The starting design was a 75-residue minibinder of three helices, modelled against a putative Replication P family protein from Vibrio. All structures and binding outcomes described here came from computational prediction, and none was measured.

Target sequence: MKNVNQLSQEYRQNPKRFADKYACQPSTKQSVEDNAAKIVNTLFAELQSIFPSWRHALPDDETLARTKKTWTKAFIENQVVTQAQLQQGLREARRHSSPFFPSAGQFIDWCHGSPEQHGIPDVRSAYLEVCRHASDPTRSNWTHPALYVMGSKTGWDALKTHSENYTYPIFQSQYQKILIRVARGESFSDSVPKPLPNKPLKAPLSREKSIERIQSLRDKYGFQQRRGETSDKK

Starting design: SKEEREEMRAAMVAFRAIVRAFFKETKGENLEGIVFFAEAHKSMSKQYKKGDASKARSLIEYVIDKAQEILKEAQ

Modelled complex:
């Protein structure tokens, strides 16, 4: 079989000929499920060596096979997507004090890791931090830049003007979504915008260039207010 | 139209071929690819049912580019 690059070139050269040549291909859904099962089989062998009482949860081959299928589905549903996540899960498993085989949800939690392992405060502390910084988010010192993104997606205006009963559930949802992205290795280091200068440069910008720059920053970060330099001018 | 149906067929055949080649190249061990292709299959099926050949073509190009990116990162 040709590799991905060769097939890509062949498809782009003549899609109709490609379709005729490769018409008989197996189902992609079955291929994806088969490959996920192989990963889970390897993982189960590792976990059985880690948890000496594993037979209590997996007493026979039928139960083991059914459990592997359940875990395969759970990985796909919960975005356990990288070897780094699986290795993180196995590291936690090796230090876990219980001899009993974990549930799928327990192992997935280990794969994602704790907020502490990523330098992120717990959900309550993170919420309080975004609330404290909501009035000036671009000039605030963030414990982790992902917190800026959590606050932005919750809504800076809502965080300033609505009760915790309204904003906290929204924030919790964003916190969980962004933790998964951090756990996958996504960088947030460039997510916080640079604040505008307080003073003119040696060659002062024209009034139009200054307005244009402020509007560009506002458009990039999706809010209408600016602290200290200007109010939003339309 | 006949051209739109052929474009759709070619995109669907290309998707299946790319997925198979990817799994052979990674020996079925690349979880990022597995999850990506599960989501891409849903999207390709949606465009196929809609008959939106333009979206299907854009999607297969995205799938190819992403598959190549994942393979490069795995090296």

The binder's first helix supplied most of the interface, lying against target residues from M1 to N35. On its second helix, L31, I34 and V35 met a patch that included target A36, I39 and V81. Its third helix ran beside the target's N-terminal region, where binder E61 and D65 formed salt bridges with target R12.

Were the binder to take on V to Y at position 13 and K to F at position 24, the predicted result would be little change in binding. Binder V13 had contacted target F18, A19, Y22 and A23, whereas the tyrosine kept only the alanines. Binder F24 settled against target M1, and binder H41 reached target K29. Gains and losses may have cancelled, and neither mutation was kept.

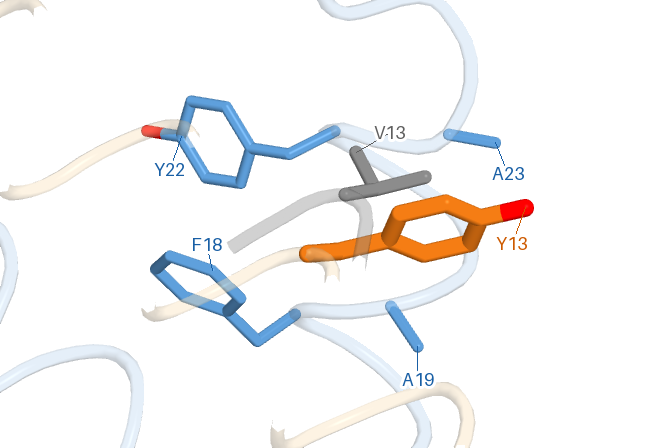
V to Y at position 13 beside target F18, A19, Y22 and A23, with the old side chain gray, the new one orange and target residues blue. These views use one predicted model apiece and draw its polar contacts as dashes; only those that persist from model to model count as bonds in the text.

The computed consequence of I to V at position 34 was strengthened binding. On the second helix, valine retained target N35 and A36 but no longer reached I39. Being a methylene smaller, it may have relieved crowding against this target helix. The mutant became the best design so far.

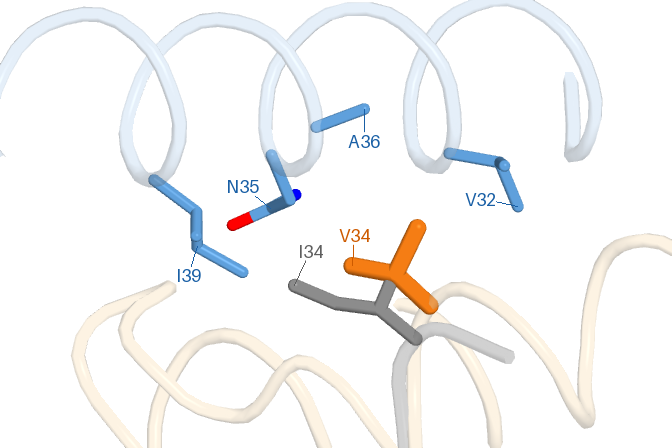
I to V at position 34, with target V32, N35, A36 and I39.

As for I to V at position 60 with E to D at position 73, the binder was predicted to bind about as well as before. Both were conservative shortenings on the third helix: position 60 still rested on target Y11, and position 73 had no lasting target contact in either form. The pair was not carried forward.

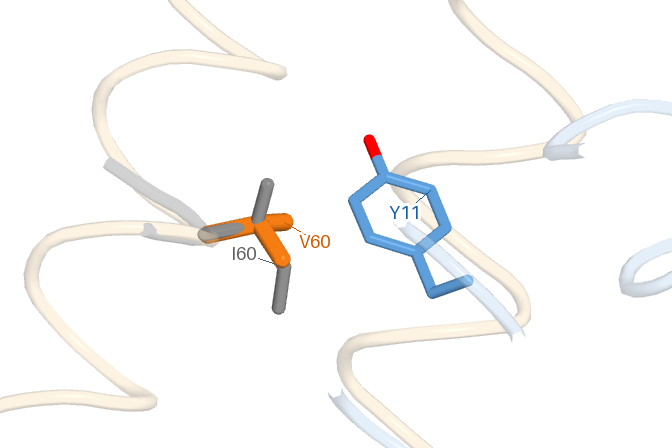
I to V at position 60, next to target Y11.

Swapping in E to L at position 6 and R to L at position 57 left a stronger predicted binder. Before and after, these positions only grazed target K16 and Y11, respectively, so their own contacts did not explain the gain, and neither could be credited alone. Elsewhere, binder I18 reached target S8, and the backbone of binder L31 hydrogen-bonded to target Q83. Both leucines joined V34 in the best design so far.

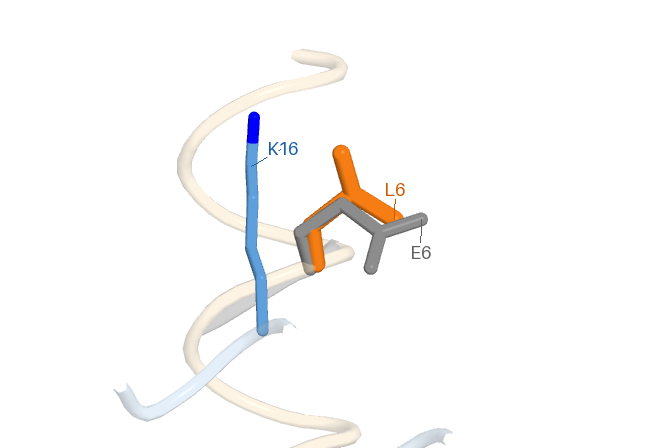
E to L at position 6, near target K16.

With V to M at position 19, the predicted result was a large loss of binding. The first-helix valine had rested on target T28, and methionine extended to V32 as well. Binder F15 lost target T28, while binder R16 and A17 lost target Q25, suggesting that the longer side chain displaced the neighbouring stretch of helix. Valine was retained.

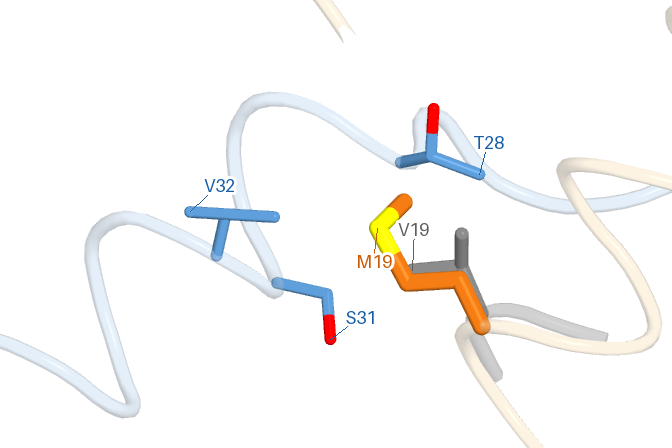
V to M at position 19, with target T28, S31 and V32.

The modelled consequence of V to M at position 19 combined with F to L at position 36 was greatly weakened binding. Methionine again reached target V32, and binder F15 and A17 again lost target T28 and Q25, respectively. Position 36 made no stable target contact either way. Methionine alone had sufficed for a large loss, and the pair was also discarded.

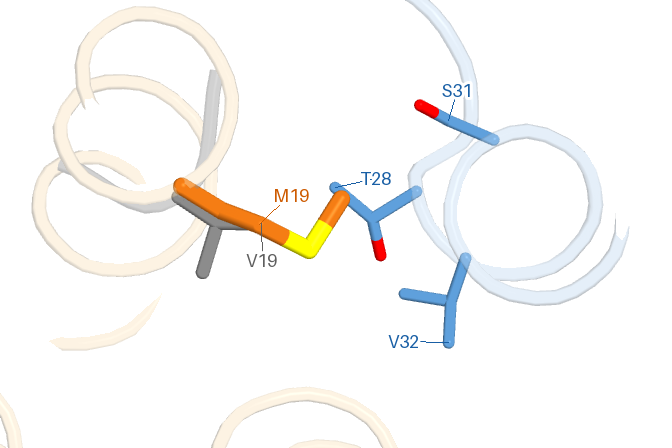
V to M at position 19 in the double mutant, beside target T28, S31 and V32.

As for V to A at position 34, the binder ended up binding worse in the prediction. Alanine kept target A36 but gave up N35, and first-helix contacts with target Q25 and T28 were also lost. A lone methyl group was probably too small to fill the site, and valine stayed.

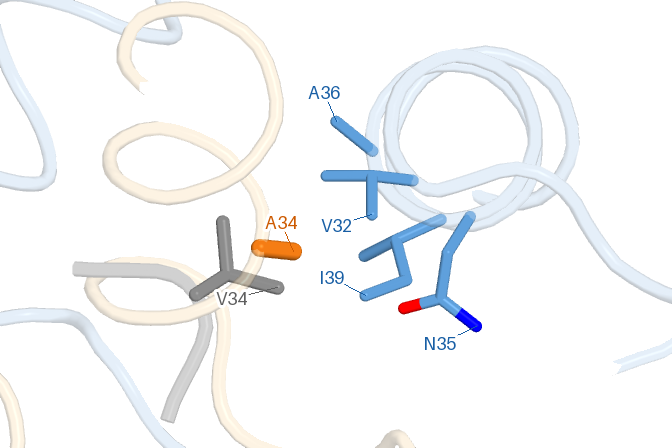
V to A at position 34, among target V32, N35, A36 and I39.

Swapping in F to Y at position 23 left a much weaker predicted binder. The first-helix phenylalanine had lain across target S31, V32 and N35, and tyrosine lost S31. Nearby contacts rearranged, with binder R16 moving from target Q25 to T28. The added hydroxyl may have lacked room or a polar partner, and the mutation was dropped.

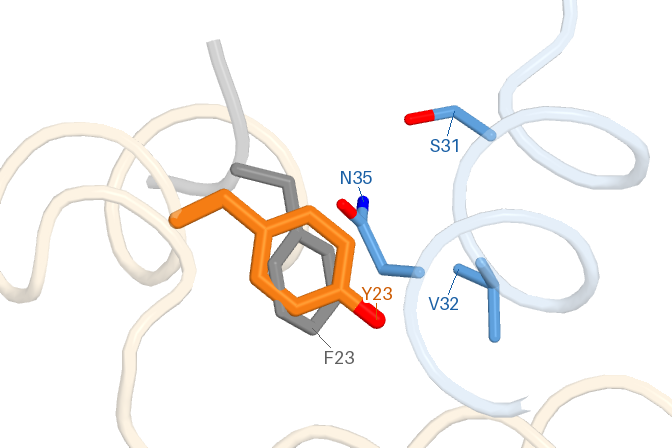
F to Y at position 23, against target S31, V32 and N35.

Were the binder to take on A to D at position 21, the expected result would be a loss of binding. Aspartate exchanged alanine's contacts with target N3 and V4 for target L7, and binder K24 came away from target M1. Placing a charge beside a hydrophobic side chain was a likely cost, and alanine was kept.

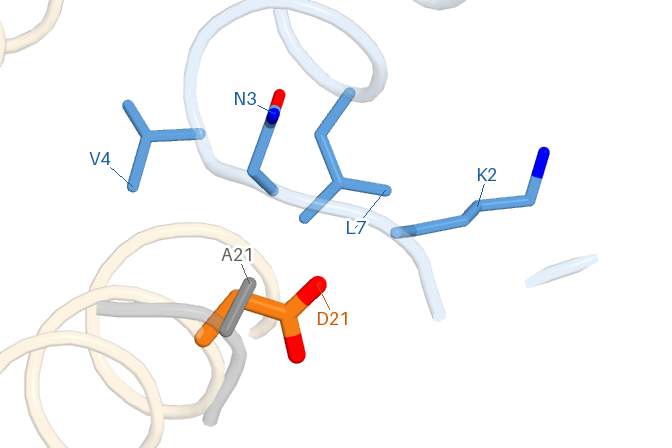
A to D at position 21, with target K2, N3, V4 and L7.

The predicted consequence of E to Q at position 3 was weakened binding. Near the binder's N terminus, glutamate had only brushed target K16, and glutamine made no persistent contact. Binder L31 also lost target T82. Removing a charge attraction to the lysine might have mattered, but such sparse contacts gave no firm explanation. Glutamate remained.

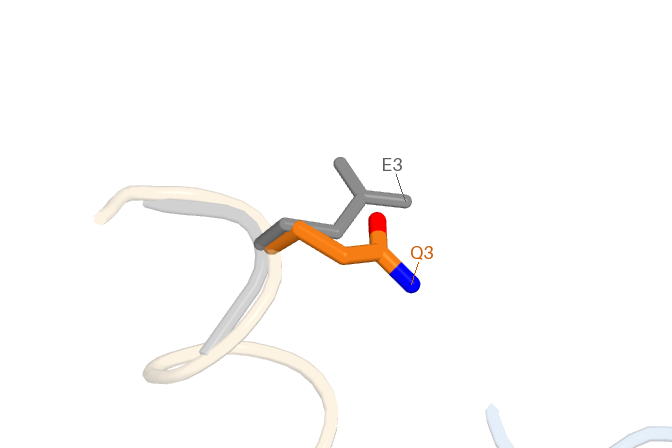
E to Q at position 3, with the old binder overlaid on the new pose and no target residue near enough to draw.

As for V to I at position 34, the binder ended up with far worse computed binding. Restoring the starting residue recovered the contact with target I39, but the backbone of binder L31 lost its hydrogen bond to target Q83. This supported the inference that isoleucine crowded the site. Valine, preferred over both a larger and a smaller residue, was retained.

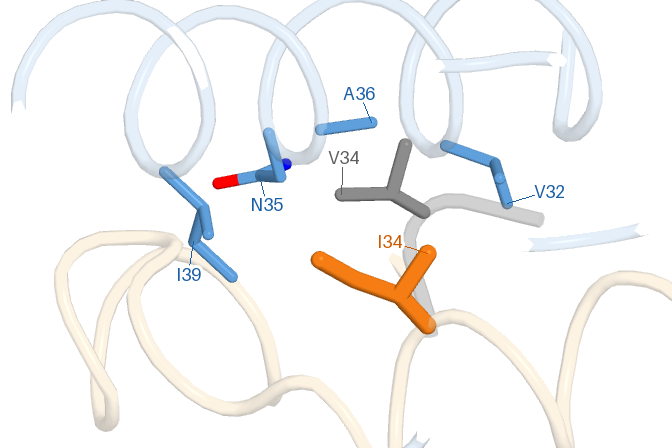
V to I at position 34, beside target V32, N35, A36 and I39.

Swapping in I to M at position 18 left a weaker binder in the model. Methionine kept target V4 and S8 and added L7, while binder A17 lost target Q25 and binder L31 lost target T82. The flexible chain may have seated the first helix less well than branched isoleucine, and it was not adopted.

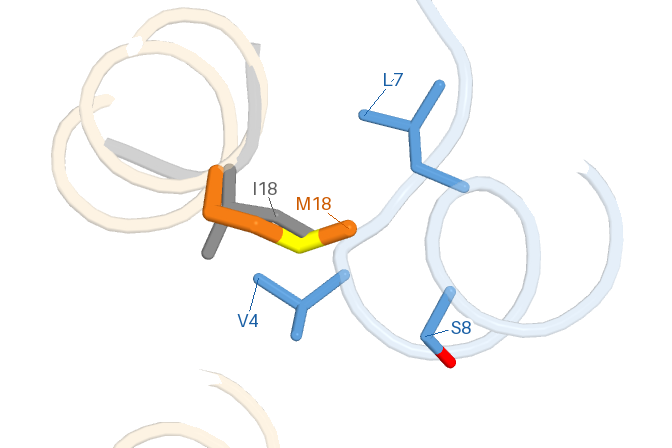
I to M at position 18, with target V4, L7 and S8.

With A to S at position 17 and H to Q at position 41, the predicted result was a loss of binding. Serine kept target F18 and formed hydrogen bonds with target Q25. Glutamine hydrogen-bonded to target T28 and the K29 backbone, where histidine had simply packed. However, binder L31 lost its hold on target T82 and Q83. The new bonds may not have repaid the cost of shedding water, although the mutations' effects could not be separated. Neither was kept.

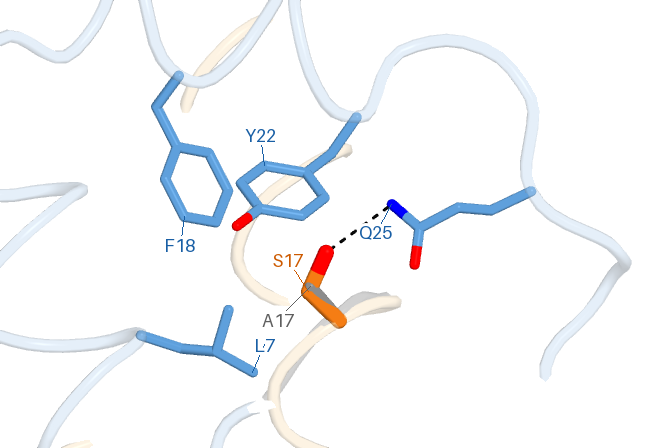
A to S at position 17, among target L7, F18, Y22 and Q25.

The computed consequence of F to Y at position 15 with I to M at position 18 was sharply weakened binding. Tyrosine scarcely met target T28, on which phenylalanine had rested, and methionine again added target L7. Because the methionine alone had cost less, the tyrosine probably deepened the loss. Both were discarded.

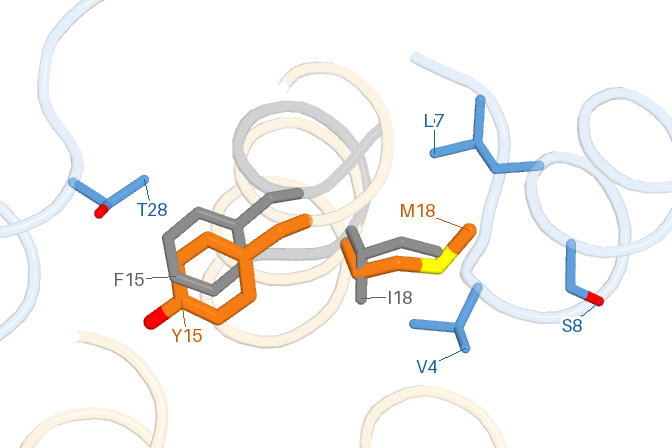
I to M at position 18 and F to Y at position 15, with target V4, L7, S8 and T28.

As for E to Y at position 3 with E to D at position 61, predicted binding ended up about where it had been. The shorter aspartate preserved the salt bridge to target R12, while tyrosine lost the glancing contact with target K16. A negative charge at position 3 therefore did not appear essential, at least in this pairing. The best design so far was unchanged.

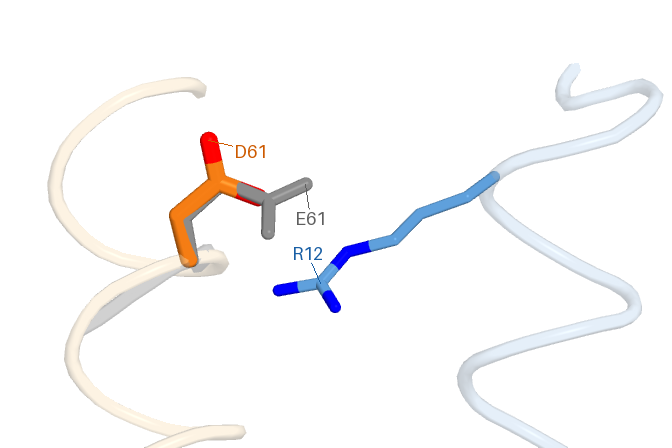
E to D at position 61 beside target R12, with the old binder overlaid on the new pose.

Swapping in F to V at position 22 and N to I at position 30 left a far weaker predicted binder. Position 22 stayed in marginal contact with target V4, while loop position 30 still skimmed target I39 but no longer Q83. Binder V13, I18 and A21 lost target A23, S8 and N3, respectively. The mutations may have disturbed the binder's own packing or loop shape, but neither was tested alone, and neither was kept.

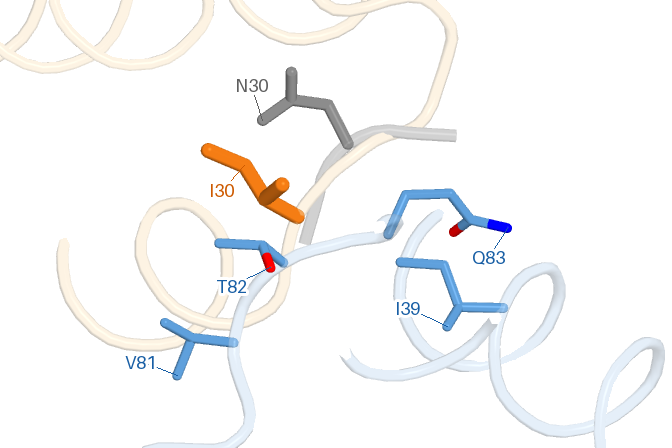
N to I at position 30, near target I39, V81, T82 and Q83.

Were the binder to take on R to K at position 9 and A to L at position 14, the expected result would be essentially unchanged binding. Lysine lost the salt bridge to target D20, while leucine retained alanine's partners, target Y11 and F18. Either the bridge contributed little or the larger hydrophobic side chain compensated. The pair was not adopted.

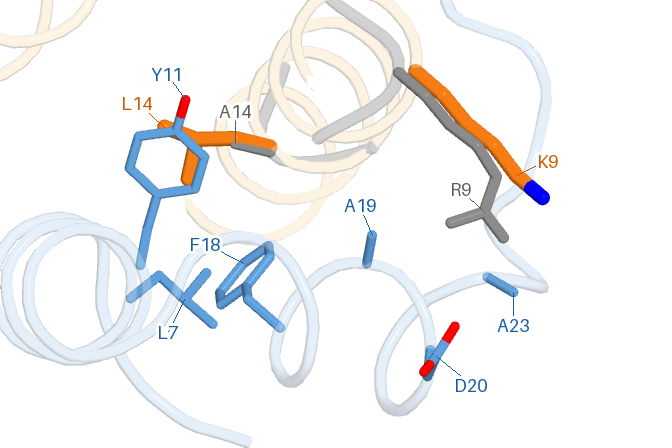
A to L at position 14 and R to K at position 9, with target Y11, F18, A19 and D20.

The modelled consequence of V to L at position 19 was greatly weakened binding. Like methionine, leucine reached beyond target T28 to V32, while binder F15 lost target T28 and binder A17 lost target Q25. The shared pattern suggested that the site had little room for anything longer than valine, which was retained.

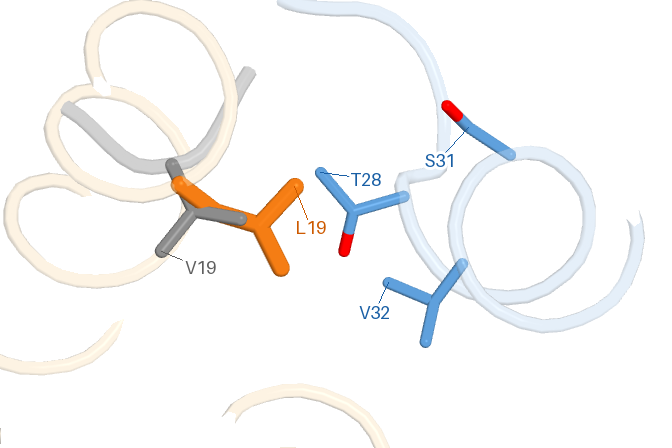
V to L at position 19, with target T28, S31 and V32.

The best design overall carried E to L at position 6, I to V at position 34 and R to L at position 57. It was predicted to bind far better than the starting design, and its interface was modelled with confidence.

Final design: SKEERLEMRAAMVAFRAIVRAFFKETKGENLEGVVFFAEAHKSMSKQYKKGDASKALSLIEYVIDKAQEILKEAQ

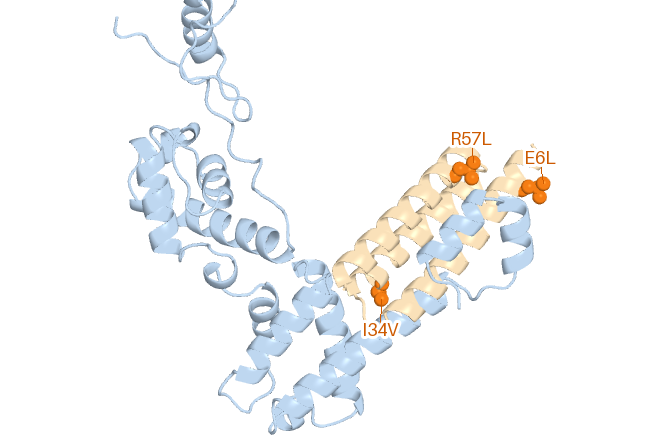
The final complex, with the target pale blue, the binder pale orange and the side chains that differ from the start as orange spheres.

Taken together, the predictions favored a closely fitted, largely nonpolar face on the binder's first helix: phenylalanine at positions 15 and 23 and valine at 19 against the target stretch from T28 to N35, with isoleucine at 18 and alanine at 21 against target V4. On the second helix, they favored valine at position 34 against target N35 and A36, alongside binder L31, which was never varied and met target I39, V81 and L86. On the third, acidic residues at 61 and 65 paired with target R12, and either acid appeared to serve at 61. Leucines at the peripheral positions 6 and 57 were favored as a pair.

The predictions argued against longer side chains at binder position 19, isoleucine or alanine at 34, methionine at 18, aspartate at 21, and tyrosine at 23 and probably 15. They also disfavored glutamine at 3 and the paired mutations at 17 and 41 and at 22 and 30, for less clear reasons. At positions 18, 19 and 34, reaching an additional target residue went with weaker predicted binding, so this target appeared to favor side chains sized to their sites over those with greater reach.